Substitutions in a nanobody against the molybdopterin synthase subunit MoaD

The starting design was a nanobody (VHH) that set all three CDRs against MoaD, the small subunit of molybdopterin synthase. All structures and effects described here were computed, and none was measured at the bench.

Target sequence: MTKIHIPTPLRQYTGKQADVQVKGGTVGDALSDLTVKHPDLRRHLYTEEGKLRSFVNVYLNDDDVRYLQKEATAIKDGDSISIVPSIAGGGN

Starting nanobody: QLQLVESGGGLVQAGGSMRLSCAASRNIDGYLMGWHRQAPGKQRELVAKIWVDLTMYADSVKGRFTISRDNTKNTVYLQMNSLKVEDTAVYYCAAIEDDDYWDYWGQGTQVTVSS

Numbering is sequential along each chain, with no antibody scheme. Binder CDR2 lay on a largely hydrophobic patch around target P9, F55, P85 and I87. CDR1 formed salt bridges with target R43 and E48, while CDR3 ran along the target loop containing K51, R53 and S54. Substitutions always refer to the binder, and each mutant was compared with the incumbent, the best design up to that point.

1. The first mutant combined D29Y, G30Y, W51V and L54T. Binder D29 had paired with target R43, the G30 backbone had bonded to target R53, and W51 and L54 had covered the hydrophobic patch. It scored far below the starting design. No reliable pose emerged, so the contacts cannot say which substitution was responsible.

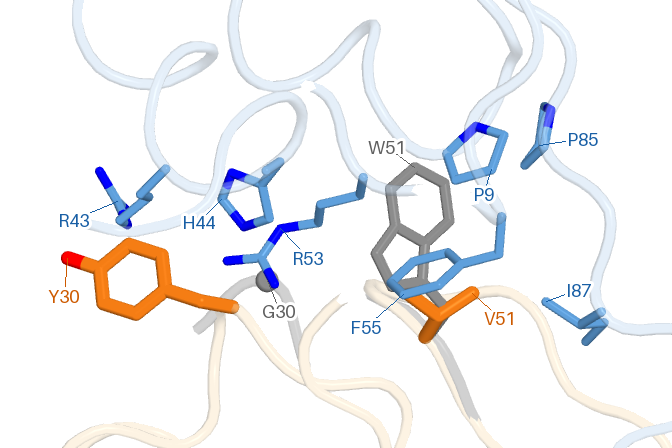
W51V and G30Y laid onto the earlier pose near target R43, R53 and F55, with old side chains gray, new ones orange and target residues blue. The close-ups each come from a single predicted structure, whose polar contacts are dashed; the discussion ignores those that don't recur across predictions.

2. L32P replaced a CDR1 leucine that rested on target F55 and I87. The result was a poorer predicted binder. Proline reached only target F55, and binder G30 lost its bond to target R53. Reduced hydrophobic coverage and a constrained backbone may both have contributed.

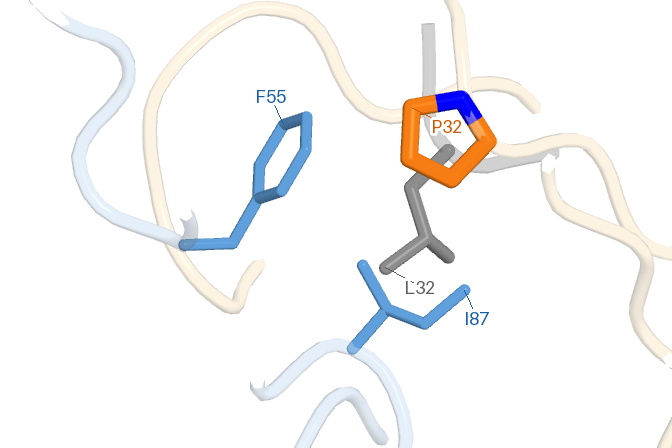
L32P beside target F55 and I87.

3. Next came Y31L, K49D, D98T and Y101F. Binder K49 had bonded to the target I87 backbone and D98 had engaged target T47, K51 and S54, while the tyrosines made little contact. This set was expected to hurt badly. The mutant could not be placed with confidence, though one plausible problem is that aspartate cannot donate lysine's hydrogen bond.

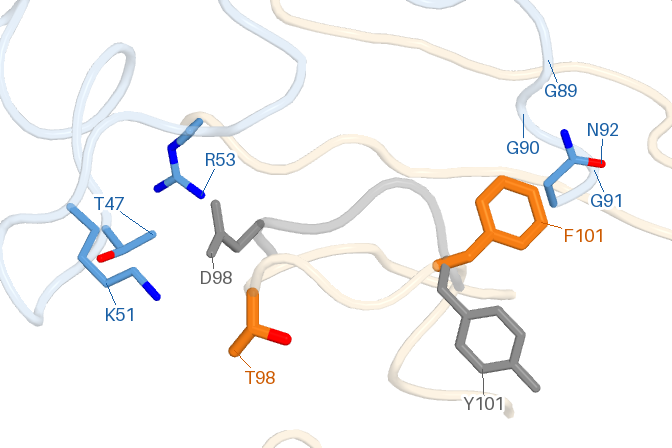
D98T and Y101F laid onto the earlier pose near target T47, K51 and G89 to N92.

4. R26A removed the CDR1 arginine that paired with target E48. The mutant scored about level with the incumbent. Alanine made no lasting contact, suggesting that the salt bridge was worth little, as is common when water competes for the charges.

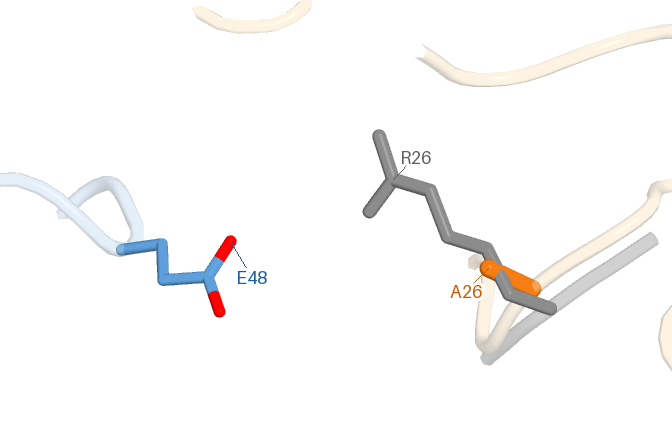
R26A beside target E48.

5. R26E reversed the same residue's charge opposite target E48. Again, predicted binding hardly moved. Glutamate found no steady partner, and probably had room to avoid the like charge.

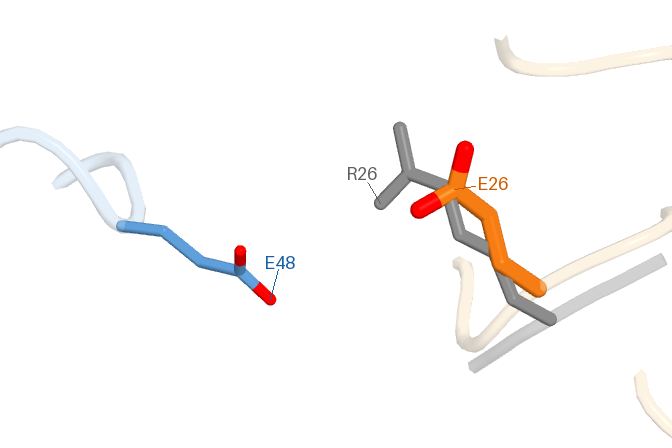
R26E beside target E48.

6. K49V, W51M and E97L went in together. Binder K49 had held target I87, W51 had spanned target L10, H44, F55, V56 and P85, and the E97 backbone had bonded to target R53. The mutant scored below the incumbent. In a shifted pose, binder L97 kept the backbone bond, V49 packed without a hydrogen bond, and M51 reached only target H44. Losing the aromatic ring and the amine may both have mattered.

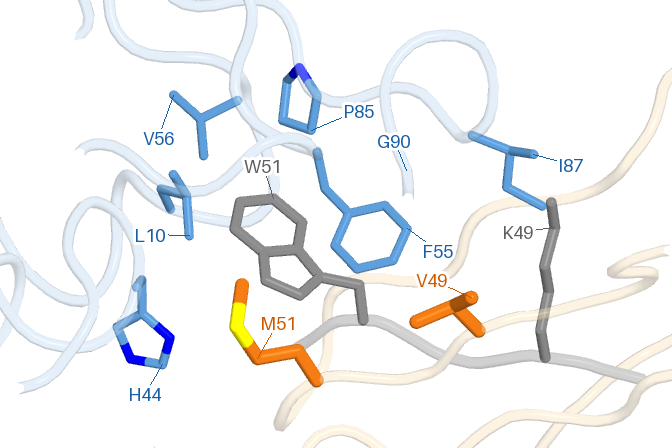
W51M and K49V among target H44, F55, P85 and I87.

7. D98G stripped the side chain from a CDR3 residue that touched target T47, paired with target K51 and hydrogen-bonded with target S54. It was expected to help, and the mutant became the incumbent. Glycine kept the backbone bonds to target S54, and binder D100 gained a bond to that serine. A smaller residue probably let the loops fit together more comfortably, outweighing the lost salt bridge.

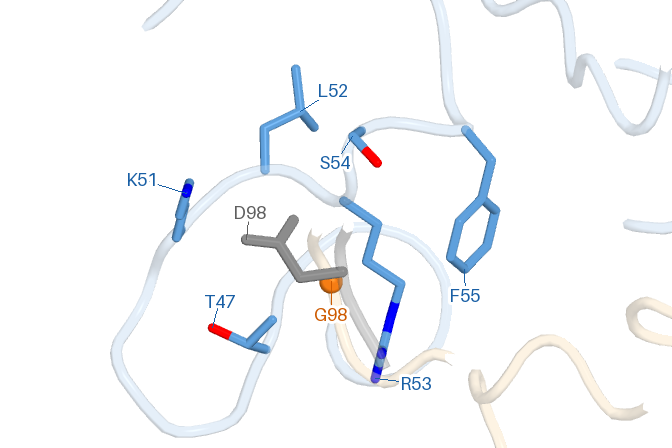
D98G beside target T47, K51 and S54.

8. W51F, D53T and M56Y all fell in CDR2. Binder W51 had filled the hydrophobic patch, while D53 and M56 only grazed target P9 and I87, respectively. This was a better predicted binder, and all three were carried forward. Binder F51 sat on target F55, V56, P85 and I87, Y56 lay against target G89 and G90, and T53 stayed peripheral. Either ring may have improved the fit, but their effects were not separated.

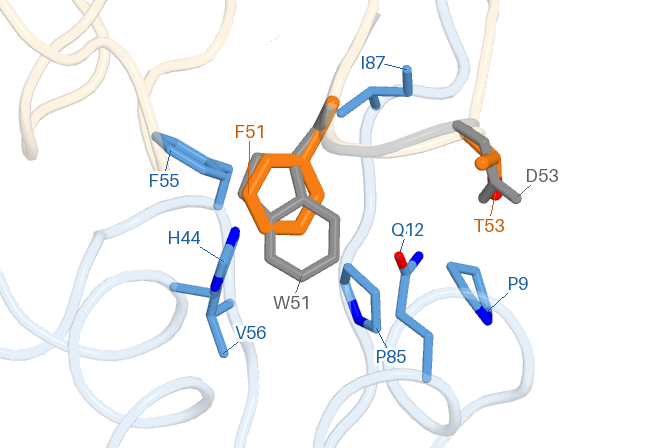
W51F and D53T near target P9, Q12, F55 and I87.

9. K49V was then tried alone, replacing a lysine that packed against target I87 and bonded to the backbone of target I87 and G89. It scored below the incumbent. Valine merely brushed target I87. Backbone carbonyls there apparently favor a long side chain ending in a hydrogen bond donor.

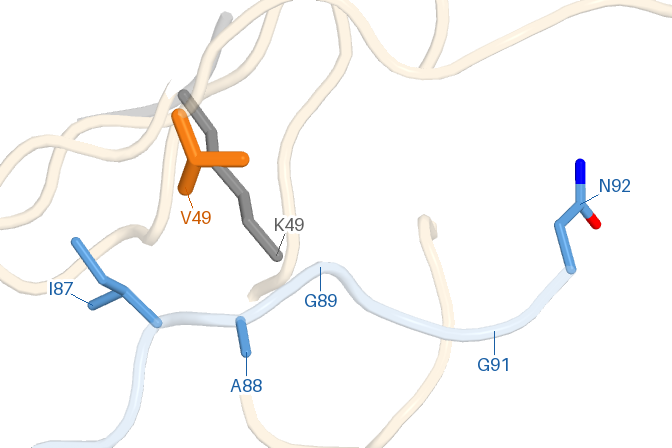
K49V beside target I87, A88 and G89.

10. This mutant carried G30Q, T53V and Y56N. Binder G30 had bonded through its backbone to target R53, T53 had skimmed target P9 and Q12, and Y56 had covered target G89 and G90. It was a far poorer predicted binder. Binder Q30 lay against target H44 and R53 without the backbone bond, V53 met target P9, and N56 moved to target I87. Losing glycine's bond is a plausible cause, though unproven.

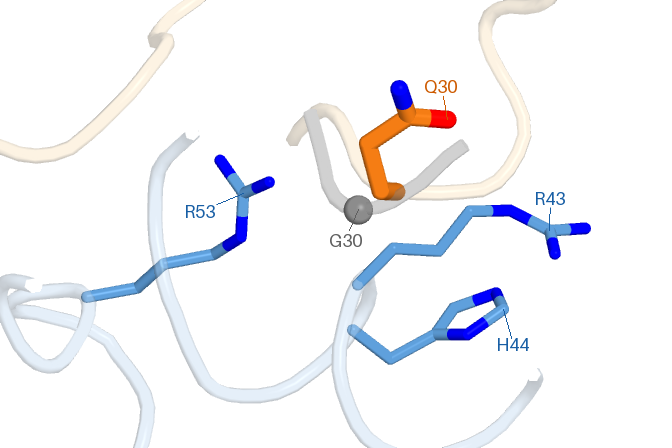
G30Q near target R43, H44 and R53.

11. Y31F, L54D and D100Y altered each CDR. Binder Y31 had made only glancing contact, L54 had rested on target P9, P85 and I87, and D100 had bonded to target S54. The combination was expected to hurt. Although binder Y100 gained a bond to target R66, D54 retained only target I87. A carboxylate probably suited that nonpolar surface poorly.

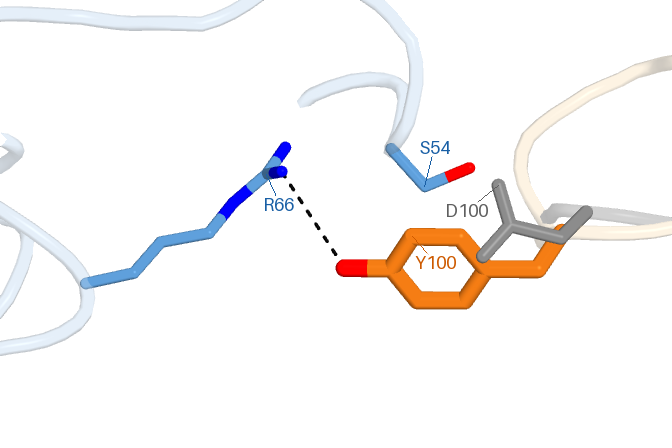
D100Y with target S54 and R66.

12. G30W, K49S, L54V and D100T followed. Binder G30 had bonded to target R53, K49 to target I87 and G89, and D100 to target S54, while L54 lay on the hydrophobic patch. The mutant scored far below the incumbent. Binder W30 spread over target R43, H44 and R53 but lacked the backbone bond. Binder S49 lost target G89, V54 lost target P85, and T100 hardly reached target S54. The added bulk apparently could not offset these losses.

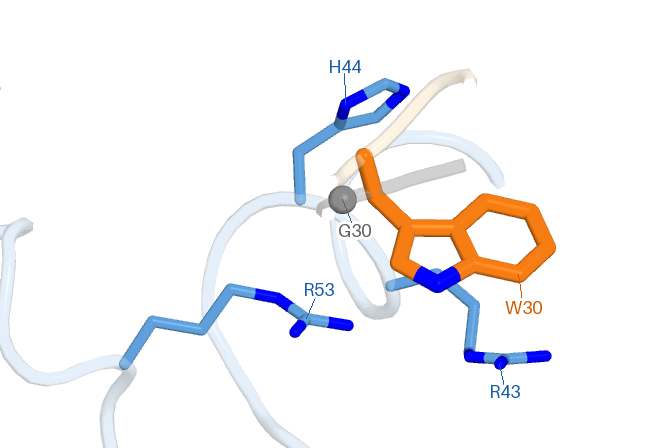
G30W near target R43, H44 and R53.

13. G98D restored aspartate where glycine's backbone had bonded to target S54. The reversion gave a poorer predicted binder. Aspartate leaned on target T47 and K51, but the bonds to target S54 disappeared, supporting the idea that backbone fit mattered more here than side-chain contact.

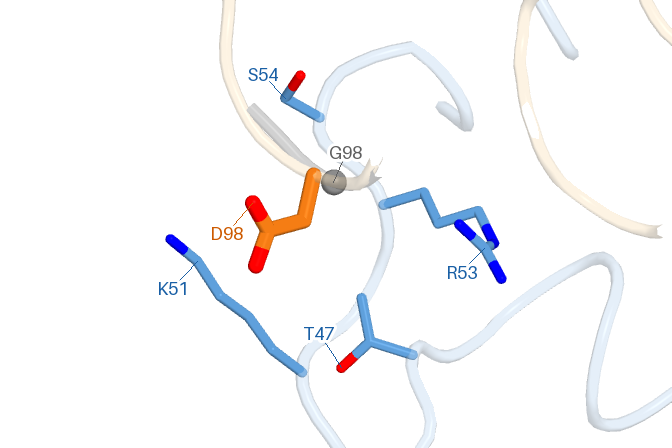
G98D beside target T47, K51 and S54.

14. Y56L exchanged the CDR2 ring lying on target G89 and G90 for a branched side chain. Predicted binding was essentially unchanged, so tyrosine stayed. Leucine settled on target I87 and A88, seemingly an even trade.

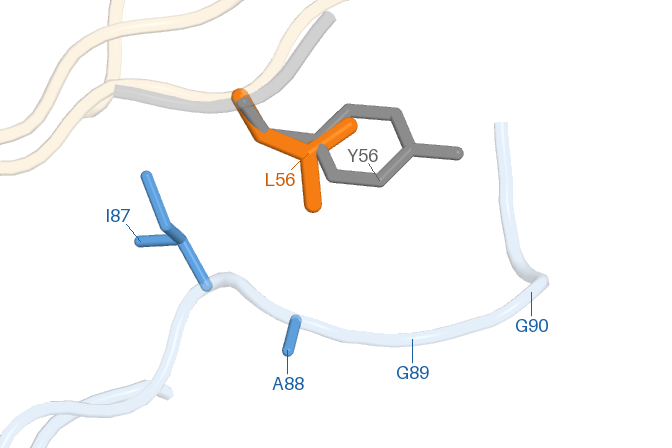
Y56L along target I87 to G90.

15. I28V, L32I, Y56M and G98S were combined. Binder I28 had lacked a steady contact, L32 had touched target F55 and I87, Y56 had covered target G89 and G90, and G98 had bonded to target S54. The mutant scored above the incumbent and replaced it. Binder I32 and S98 preserved their predecessors' contacts, V28 stayed free of the target, and M56 moved to target I87 and A88. Binder D29 also gained a backbone bond to target H44. Subtle repacking may explain the gain, but no single substitution can claim it.

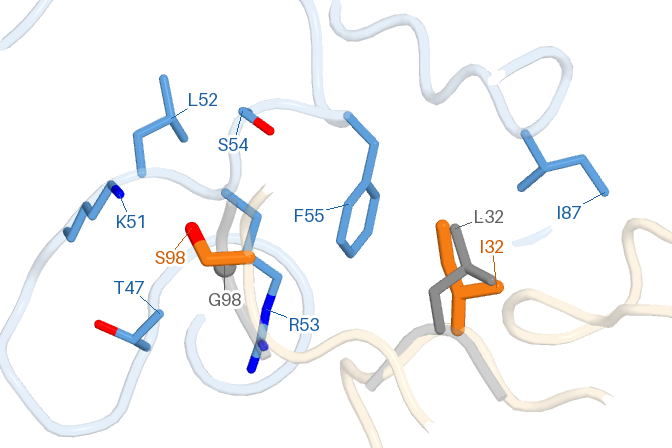
G98S and L32I near target S54, F55 and I87.

16. D100T changed a CDR3 residue whose backbone now bonded to that of target G91. It scored about the same and was not kept. Threonine only brushed target S54, G90 and G91, so that bond seemed dispensable.

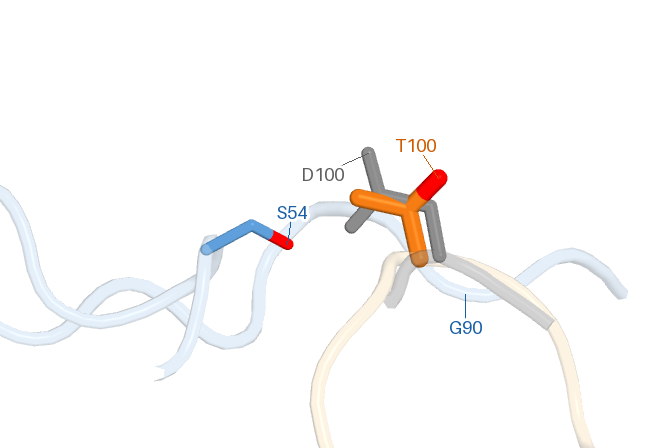
D100T near target S54 and G90.

17. D99R reversed the charge of the CDR3 aspartate paired with target K51. This was expected to hurt. Arginine lost the salt bridge and only grazed target S54 and F55, consistent with the target lysine preferring an acidic neighbor.

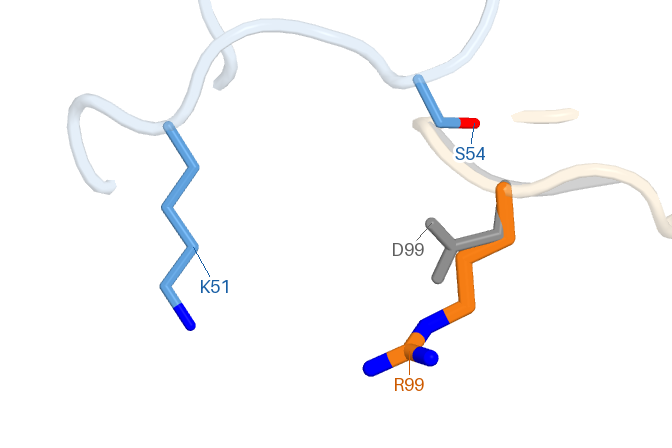
D99R beside target K51 and S54.

18. I32L, M56Y, D100Y and Y101N came as a set. Binder I32 had touched target F55 and I87, M56 had met target I87 and A88, D100 had bonded to target G91, and Y101 had no regular partner. The mutant scored below the incumbent. Binder L32 kept the same contacts, Y56 reached target G89, and Y100 traded the backbone bond for packing on target S54 and F55. Tyrosine at 100 also appeared in mutant 11 and may be too bulky, but it was never tested alone.

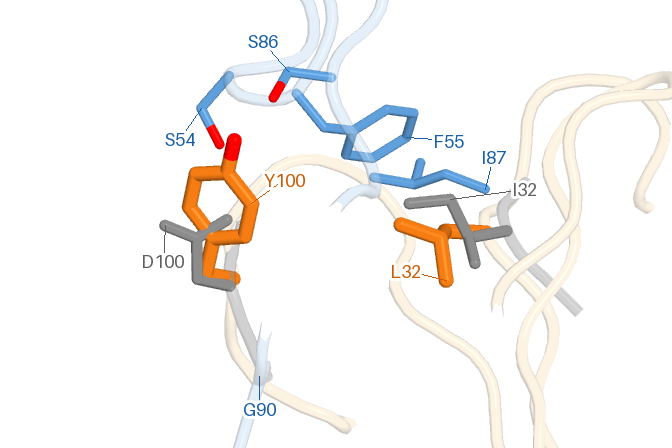
D100Y and I32L near target S54, F55 and I87.

19. W102L shrank a CDR3 tryptophan that lightly touched target G91 and N92. The predicted effect was neutral, and the incumbent stayed. Leucine made no steady contact. Binder Y31 gained contact with target E48 while F51 and L54 lost some packing, changes that may have cancelled out.

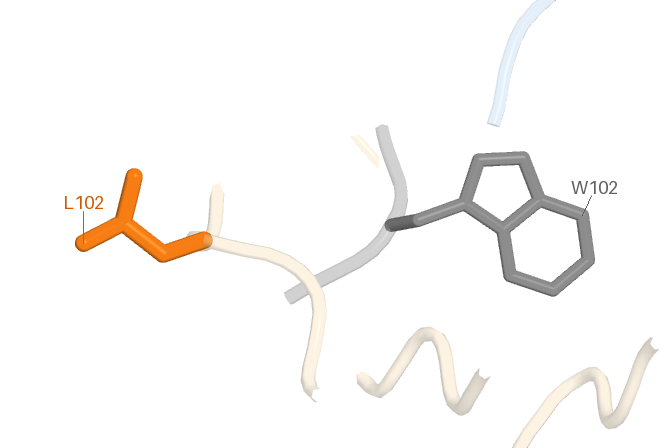
W102L, with the old binder laid onto the new pose.

The best design overall was mutant 15, a far better predicted binder than the start, with a confidently modelled interface. It differed from the start by I28V, L32I, W51F, D53T and D98S.

Final sequence: QLQLVESGGGLVQAGGSMRLSCAASRNVDGYIMGWHRQAPGKQRELVAKIFVTLTMYADSVKGRFTISRDNTKNTVYLQMNSLKVEDTAVYYCAAIESDDYWDYWGQGTQVTVSS

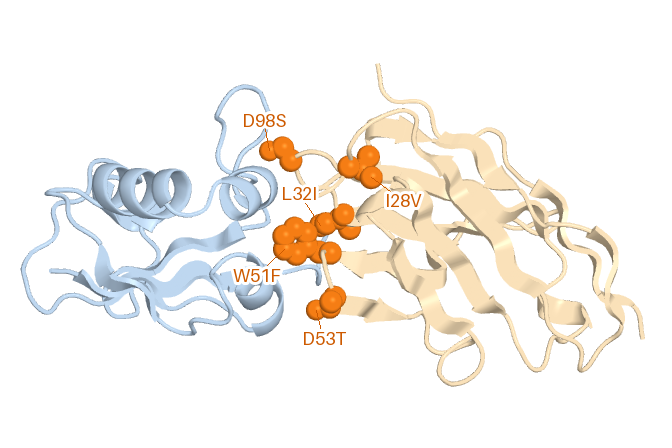
The whole final complex, with the target pale blue, the binder pale orange and side chains that differ from the start as orange spheres.

The predictions favor hydrophobic coverage of target P9, F55, P85 and I87, supplied by an aromatic residue at binder position 51 and aliphatic ones at 32, 52, 54 and 96. Binder position 56 accommodates methionine, leucine or tyrosine. Around that core, they favor binder K49 for the backbone of target I87 and G89, a small residue at 98 for backbone pairing with target S54, and an acid at 99 facing target K51. Binder positions 26 and 102 appear tolerant, and 100 accepts threonine.

Single substitutions argue against binder proline at 32, valine at 49, aspartate at 98 and arginine at 99. With less certainty, because they appeared only in combinations, the predictions also disfavor larger residues in place of binder G30, a nonaromatic residue at 51, an acid at 54 and tyrosine at 100.